Engineer: The target is proteophosphoglycan from Fulvimarina pelagi: MMNDTNRTDSAGLAALAARAEGASATGAPVERWNPPYCGKIDMRIARDGRWFYQGSPIERPSLVRLFASVLKVEGDGETYLVTPVEKLIITVEDAHFIAVEVARHLEGEEPALTFRTNIGDLVTAGPDHAIELPDVLDDAFTPYLLVRAGLRAKLSRPVAMEVAEWLEKDADGIFLRSGGVRFAGPKGGLADE

The starting nanobody, numbered sequentially along its chain, is: QVQLQESGGGLVQPGGSLRLSCTASESNFILYLMGWYRQISGKERELVARIYSEDDSTDYSDSVKGRFTITRDNTKNTVYLQMNSLKRGDTAVYYCNALIDYDDRISRIWGQGTQVTVSS

The predicted pose of the binder on its target:
Amino acid sequence: MMNDTNRTDSAGLAALAARAEGASATGAPVERWNPPYCGKIDMRIARDGRWFYQGSPIERPSLVRLFASVLKVEGDGETYLVTPVEKLIITVEDAHFIAVEVARHLEGEEPALTFRTNIGDLVTAGPDHAIELPDVLDDAFTPYLLVRAGLRAKLSRPVAMEVAEWLEKDADGIFLRSGGVRFAGPKGGLADE
Amino acid sequence: QVQLQESGGGLVQPGGSLRLSCTASESNFILYLMGWYRQISGKERELVARIYSEDDSTDYSDSVKGRFTITRDNTKNTVYLQMNSLKRGDTAVYYCNALIDYDDRISRIWGQGTQVTVSS
């Protein structure tokens, strides 16, 4: 349901926060919900990771975290705010999050890359959190990290540069290791060329 | 911790009026909305009215529209429910509710409830 009977009386950011809080408080994973589509709302995640509602920035970190907790990407490629009873399309210009820091740790001889997002999530690339390396290794090297529910973090430029320094190469091409997983990079020995 | 304190309930005859009030115990939080739910005996809790701090817009259930008025005192973190033309079907426990941001955490809080009884 995009509107209830008094939507104009309750259409502000606080009303949207109330709907998101109700959904988040259930504790259920948003992936389990398949509610009816109730329209598109004027919420936007900009390329730099800032959030806007009706053209105004959402500056409170708690609000951004609340709305993020009820996001889902569906098979149509759209990003939805999801409750058990409705889903609403929002605009995402690039990625849902920005990875703003990375640390590399060794667990024995196995590397693990842990990223921090712009909203404070810590995510280790591995079996549950794939990292998508670009097909081409050039100046616009911009990997993406799967966070959850189809939501991705774009690596910031400094983080992408750190990751690029940890790329490895063998006869099959360029790759990144993290969390016991080998993530394929550009094919065919592009780094040698 | 933020707590809500309701007052103003009681016994009233059909056609009468009551005014409920609800005050938050602290002021070190951001308020998104305050409002009233009620629980009629044997039924689930239902929205009665709420007011949004952002723009003072309001929501009312259809059963109370035109009879009840919700207002807010911005200086005291207090919300009022003016209940006019009361009917026997308005008999319920009325609960204050708020959605707040306290210490960078959004949560919903509830009062303990106040009884309203409409009886001749």
């Amino acid at each position: 349901m995009m509107n209830d009977t008094n939507r104009t009386d309750s259409a502000g950011l606080a009303a949207l926060a109330a709907r998101a809080e109700g959904a988040s408080a259930t504790g259920a994973p948003v992936e389990r919900w398949n509610p009816p589509y109730c329209g598109k709302i004027d919420m936007r995640i900009a390329r730099d990771g800032r959030w806007f509602y009706q053209g105004s920035p959402i500056e409170r970190p708690s609000l951004v975290r609340l709305f993020a907790s009820v996001l889902k990407v569906e098979g149509d490629g759209e990003t939805y705010l999801v409750t058990p009873v409705e889903k609403l399309i929002i605009t995402v210009e690039d990625a849902h999050f920005i990875a703003v820091e990375v640390a590399r740790h060794l667990e024995g001889e196995e590397p693990a890359l842990t990223f921090r997002t712009n909203i404070g999530d810590l995510v280790t690339a591995g079996p549950d959190h794939a990292i998508e390396l670009p097909d081409v290794l050039d100046d616009a090297f911009t990997p993406y990290l799967l966070v959850r529910a189809g939501l991705r973090a774009k690596l910031s430029r400094p983080v992408a540069m750190e990751v690029a320094e940890w790329l490895e190469k063998d006869a099959d091409g360029i790759f990144l290791r993290s969390g016991g997983v080998r993530f394929a990079g550009p094919k065919g020995g592009l780094a040698d060329e | 911790q933020v707590q809500l304190q309701e007052s103003g309930g009681g016994l009233v005859q059909p056609g009468g009026s009551l005014r409920l009030s609800c005050t938050a115990s602290e002021s070190n939080f951001i308020l998104y909305l305050m409002g009233w739910y009620r629980q009629i005996s044997g039924k689930e809790r239902e929205l009665v009215a709420r007011i949004y701090s952002e723009d003072d817009s309001t929501d009312y259930s259809d059963s109370v529209k035109g009879r009840f008025t919700i207002t807010r005192d911005n200086t005291k973190n207090t919300v009022y429910l003016q209940m006019n033309s009361l009917k026997r079907g308005d008999t319920a426990v009325y609960y204050c509710n708020a959605l707040i941001d306290y210490d960078d955490r959004i949560s919903r809080i509830w009062g303990q409830g106040t009884q309203v009884t409409v009886s001749s």

Analyst: None of these binders has been made or tested, so every structure and binding effect is a prediction.

Engineer: The first round gives the binder's CDR3 serine in place of Asp104, leucine in place of Ile106 and phenylalanine in place of Arg108. What happens?

Analyst: It is predicted to bind far worse, with no reliable pose. In the starting design, Asp104 forms a salt bridge with the target's Arg65, Arg108 forms another with Glu21, and Ile106 rests against the target's Ser62, Leu63 and Leu66. Neither serine nor phenylalanine can pair charges, which may explain the drop, though the leucine could contribute.

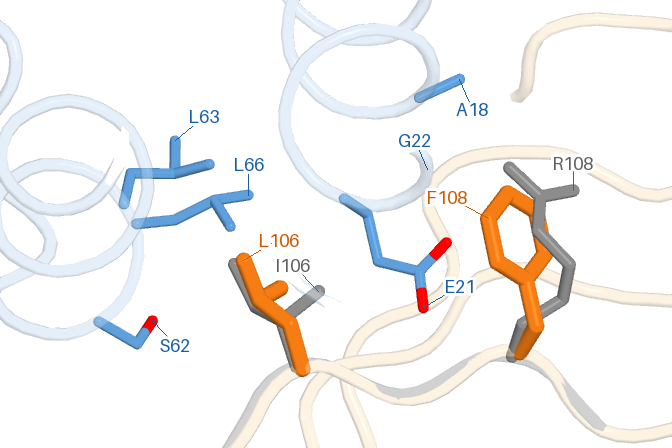
Leucine in place of Ile106 and phenylalanine in place of Arg108, overlaid on the earlier pose near the target's Glu21, Leu63 and Leu66, with old side chains gray, new ones orange and target residues blue. Dashes in these pictures mark polar contacts in a single prediction; the text goes by what most predictions agree on, which may be fewer bonds.

Engineer: What about histidine in place of Asp59 and glutamine in place of Asp104?

Analyst: Expect a much weaker binder, whose placement is uncertain. Asp59 in CDR2 only grazes the target's Asn6, so suspicion falls more on position 104. Glutamine can form hydrogen bonds, but lacks the negative charge that suits the target's Arg65.

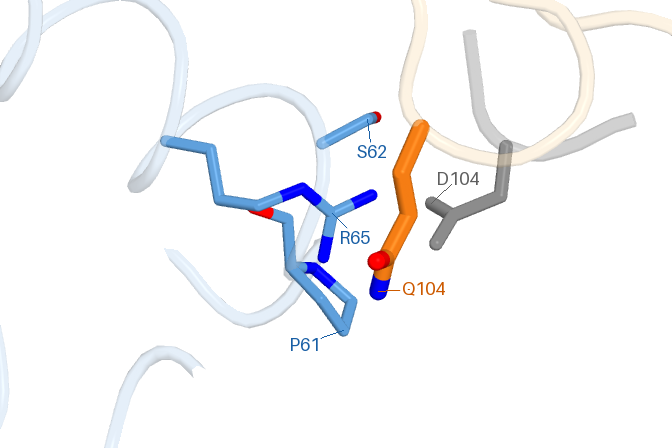
Glutamine in place of Asp104, overlaid on the earlier pose beside the target's Ser62 and Arg65.

Engineer: And proline in place of Ile30, with serine in place of Leu99?

Analyst: This too is predicted to bind far worse, without a trustworthy pose. Ile30 in CDR1 leans on the target's Arg60, while Leu99 in CDR3 covers Ala17, Ala18 and Glu21 on a target helix. Small, polar serine would probably leave those alanines uncovered, and proline may distort CDR1.

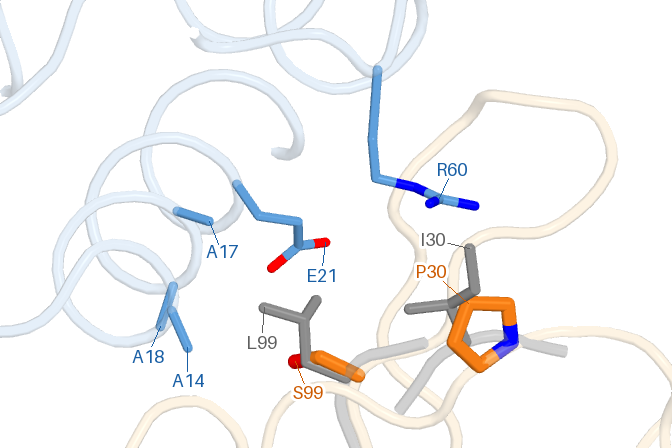
Serine in place of Leu99 and proline in place of Ile30, overlaid on the earlier pose near the target's Ala17, Ala18 and Arg60.

Engineer: Next come isoleucine in place of Tyr32 and glutamine in place of Glu54.

Analyst: The result is expected to be a far weaker binder, and its position is unresolved. Tyr32 in CDR1 lies against the target's Ala14 and Leu63, and Glu54 in CDR2 hydrogen-bonds to the backbone of Leu13 and Ala14. Isoleucine may not reach as far as the ring, and neutral glutamine may hold that backbone less well.

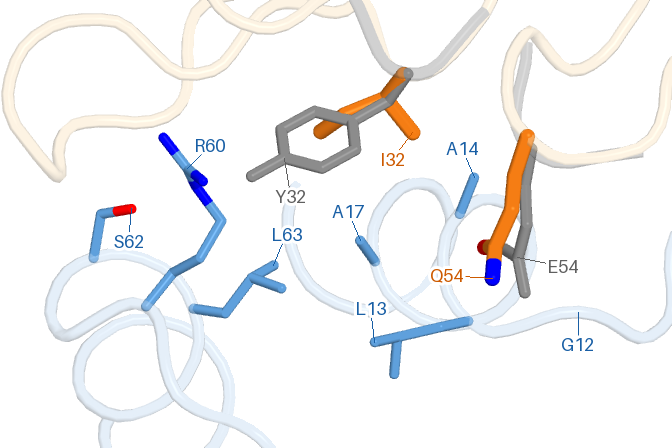
Glutamine in place of Glu54 and isoleucine in place of Tyr32, overlaid on the earlier pose near the target's Leu13, Ala14 and Leu63.

Engineer: Suppose isoleucine in place of Tyr32 comes with tryptophan in place of Asp104.

Analyst: That is predicted to bind worse, again with no dependable pose, so the starting design remains the running best. It gives up the ring against the target's Ala14 and Leu63 and the acid facing Arg65. Tryptophan offers a broad surface but no salt bridge. Either mutation could be responsible.

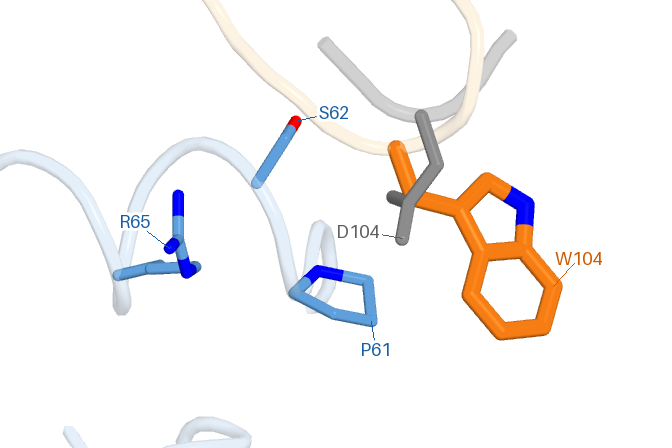
Tryptophan in place of Asp104, beside the target's Pro61, Ser62 and Arg65.

Engineer: How does the binder fare with tyrosine in place of Ile30 and phenylalanine in place of Tyr52?

Analyst: It is predicted to bind better and becomes the running best. Tyr30 sits against the target's Arg60, as isoleucine did. Phe52 in CDR2 keeps the contacts with the target's Ala14 and Ala15 and adds Arg7 and Ala11, a plausible setting for a nonpolar ring.

The binder's other residues adjust too. Tyr32 gains a hydrogen bond to Arg60, and Asp55 gains one to the backbone of the target's Thr8. Glu54 trades its hydrogen bonds to the target's backbone for contact with Ser10, and Asp104 loses its bond to the Ser62 backbone. The gain belongs to the pair of mutations, since neither appears alone.

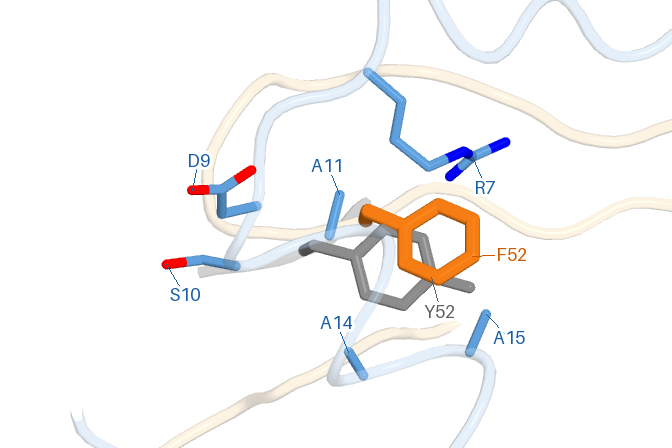
Phenylalanine in place of Tyr52, among the target's Arg7, Ala11, Ala14 and Ala15.

Engineer: Building on that, what do valine in place of Ile106 and aspartate in place of Arg108 do?

Analyst: They are expected to make a much weaker binder, with no convincing pose. In the running best, Arg108 pairs with the target's Glu21 and hydrogen-bonds to the backbone of Ala18. Aspartate would put a negative charge beside that glutamate. Repulsion seems a likelier cause than valine's slightly smaller reach toward the target's Leu63 and Leu66.

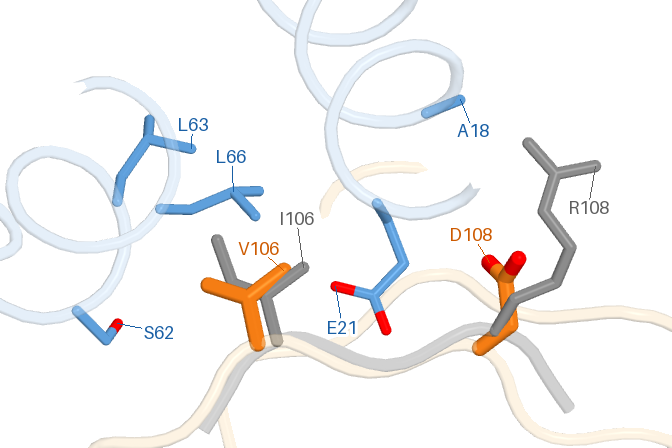
Valine in place of Ile106 and aspartate in place of Arg108, near the target's Glu21, Leu63 and Leu66.

Engineer: Now take tryptophan in place of Ser57, methionine in place of Ile106 and histidine in place of Ser107.

Analyst: The variant is predicted to bind far worse and cannot be placed reliably. Ser57 in CDR2 hydrogen-bonds to the target's Arg7, and bulky tryptophan may crowd that spot. Flexible methionine may fit the target's Leu63 and Leu66 less snugly than isoleucine. Ser107 merely brushes the target's Glu21, so its contacts say little about the histidine.

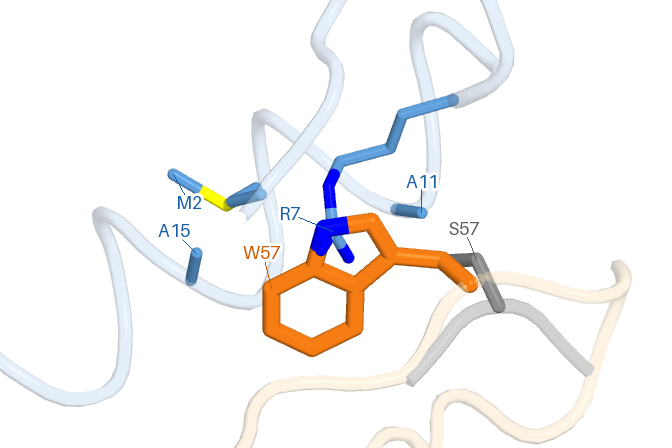
Tryptophan in place of Ser57, overlaid on the earlier pose near the target's Arg7, Ala11 and Ala15.

Engineer: What follows from threonine in place of Ser53 and glutamine in place of Arg108?

Analyst: This is expected to be a stronger binder, and both mutations carry forward. Gln108 gives up the salt bridge with the target's Glu21 but hydrogen-bonds to it and lies against it, keeping the bond to the Ala18 backbone and its own backbone bond to Glu21. Tyr32 also settles against the target's Arg60. A positive charge at 108 thus appears dispensable. Neither residue at 53 touches the target steadily, though threonine could act indirectly.

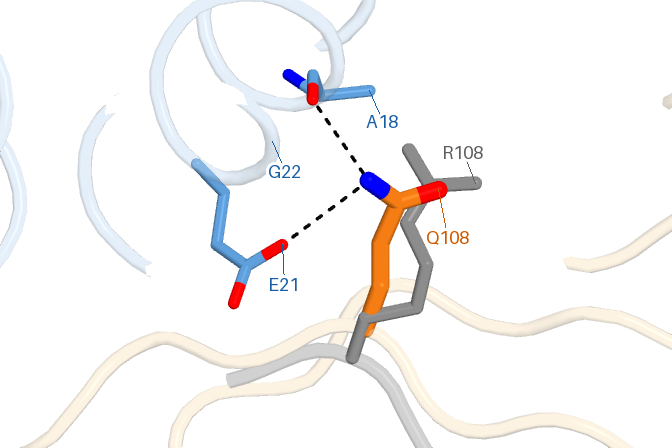
Glutamine in place of Arg108, beside the target's Ala18 and Glu21.

Engineer: Then consider tyrosine in place of Phe52, methionine in place of Leu99 and valine in place of Ile106.

Analyst: Together they are predicted to bind worse than the running best. Tyr52 and Val106 touch the same target residues as their predecessors. Met99 keeps the target's Ala17 and Ala18 but exchanges Glu21 for Ala14, and Tyr32 loses its hydrogen bond to Arg60. Methionine's altered fit or the restored hydroxyl might matter, but the contacts don't settle it.

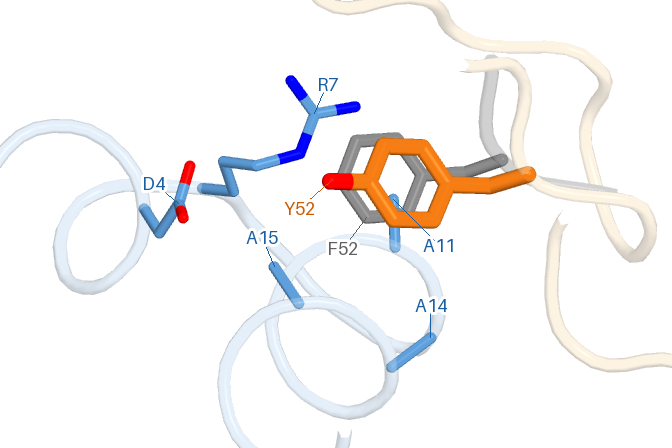
Tyrosine in place of Phe52, among the target's Arg7, Ala11, Ala14 and Ala15.

Engineer: How about arginine in place of Asp103, valine in place of Ile106 and serine in place of Gln108?

Analyst: That combination is predicted to bind better and is the new running best. Val106 still meets the target's Ser62, Leu63 and Leu66. Ser108 keeps side-chain and backbone hydrogen bonds to the target's Glu21, though the packing there and the bond to Ala18 go, as does Tyr32's bond to Arg60. Position 103 has no lasting contact before or after, so the contacts don't explain the gain. They do suggest that valine is tolerated, and that the earlier losses involving it owed more to the accompanying mutations.

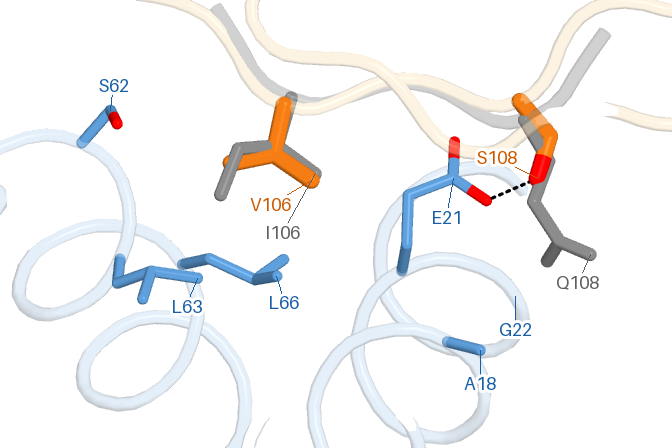
Valine in place of Ile106 and serine in place of Gln108, near the target's Glu21, Ser62, Leu63 and Leu66.

Engineer: From there, what of isoleucine in place of Ser57, phenylalanine in place of Val106 and glutamate in place of Ser108?

Analyst: A far weaker binder is expected, with its pose in doubt. Isoleucine cannot make Ser57's side-chain type of hydrogen bond to the target's Arg7, and phenylalanine may be too large where valine meets Leu63 and Leu66. Glutamate, like aspartate earlier, would set an acid against the target's Glu21. Any of these could do the damage.

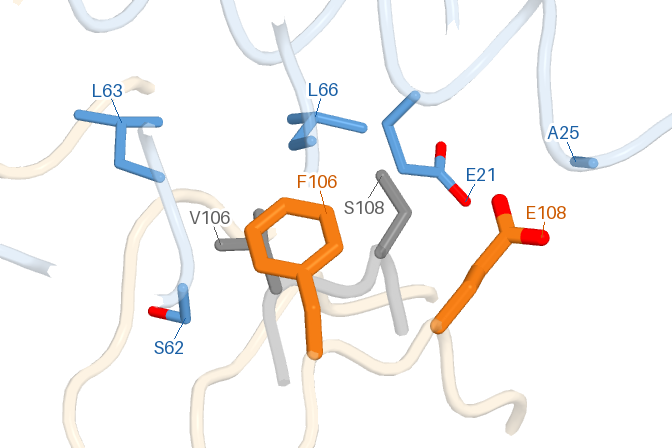
Phenylalanine in place of Val106 and glutamate in place of Ser108, near the target's Glu21, Leu63 and Leu66.

Engineer: And alanine in place of Tyr32, serine in place of Thr58 and leucine in place of Arg105?

Analyst: The design is predicted to bind much worse, and no clear pose emerges. Tyr32 spans the target's Ala14, Arg60 and Leu63, where alanine would probably leave a gap. That is the leading suspect, because Thr58 binds the target's Arg7 through its backbone, which serine retains, and Arg105 hardly reaches Ser62.

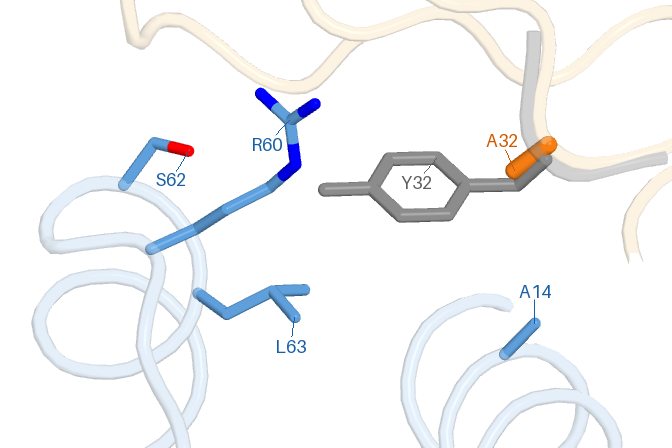
Alanine in place of Tyr32, overlaid on the earlier pose near the target's Ala14, Arg60 and Leu63.

Engineer: What happens with tyrosine in place of Phe52, tyrosine in place of Glu54 and isoleucine in place of Leu99?

Analyst: It is expected to be a much weaker binder, lacking a reliable pose. Tyrosine at 52 has fitted in earlier models, so the other mutations look more suspect. A large ring may not fit where Glu54 meets the target's Ser10, and isoleucine, branching closer to the backbone, may cover the target's Ala17 and Ala18 less well than leucine.

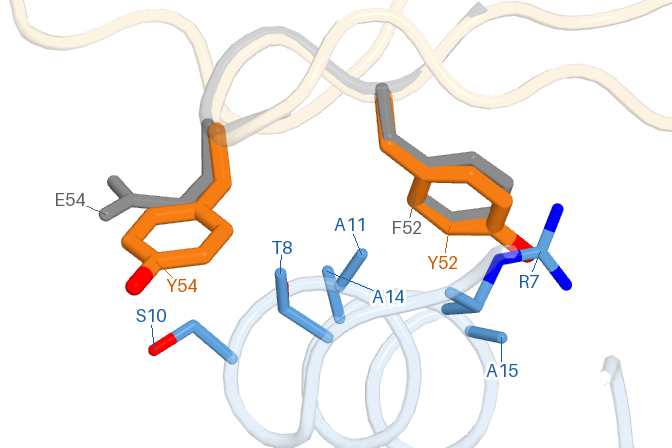
Tyrosine in place of both Phe52 and Glu54, overlaid on the earlier pose near the target's Arg7, Ser10 and Ala14.

Engineer: What about isoleucine in place of Tyr30, phenylalanine in place of Tyr32 and lysine in place of Arg105?

Analyst: This is predicted to bind about as well, and the running best stays. Ile30 still touches the target's Arg60. Phe32 keeps Arg60 and Leu63 while losing Ala14, and Lys105 only skims Ser62, as arginine did. The ring at 32 seems to matter more than its hydroxyl, and position 30 appears not to require one.

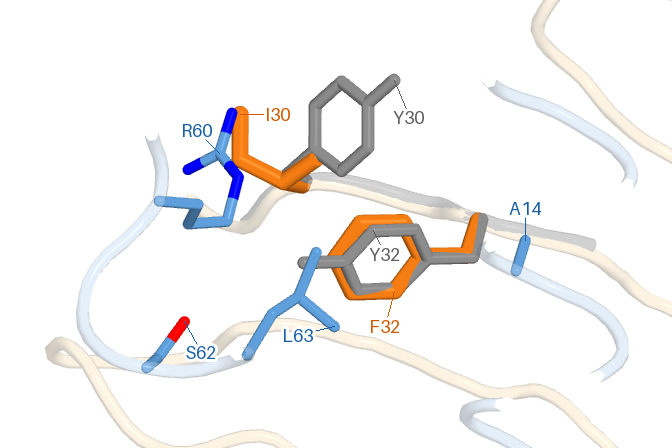
Phenylalanine in place of Tyr32 and isoleucine in place of Tyr30, near the target's Ala14, Arg60 and Leu63.

Engineer: Which design is best overall?

Analyst: The one carrying Tyr30, Phe52, Thr53, Arg103, Val106 and Ser108, which has a confidently modelled interface and is predicted to bind far better than the start: QVQLQESGGGLVQPGGSLRLSCTASESNFYLYLMGWYRQISGKERELVARIFTEDDSTDYSDSVKGRFTITRDNTKNTVYLQMNSLKRGDTAVYYCNALIDYRDRVSSIWGQGTQVTVSS

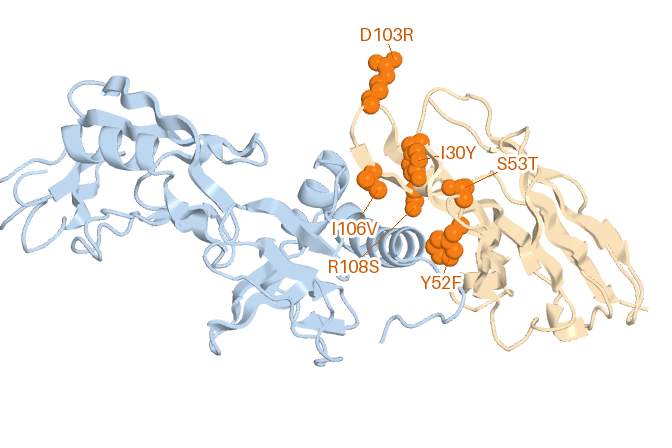
The whole final complex, with the target pale blue, the binder pale orange and side chains that differ from the start as orange spheres.

Engineer: So what does this target want from a binder?

Analyst: The predictions favor nonpolar cover for its helices: an aromatic ring at binder position 32 against Arg60 and Leu63, phenylalanine at 52 over Ala11, Ala14 and Ala15, leucine at 99 over Ala17 and Ala18, and valine or isoleucine at 106 against Leu63 and Leu66. Tyrosine or isoleucine serves at 30.

Around these, they favor the binder's Asp101 and Asp104 opposite the target's Arg60 and Arg65, and a neutral hydrogen-bonding side chain at 108 facing Glu21. In CDR2, Asp55 holds the target's Thr8, while Ser57, the Thr58 backbone and Asp59 engage Arg7.

They disfavor an acid at 108, losing the acid at 104 or the ring at 32, replacing Leu99, and bulk at 57 or 106. Since every mutation came with others, these preferences are inferences from combinations.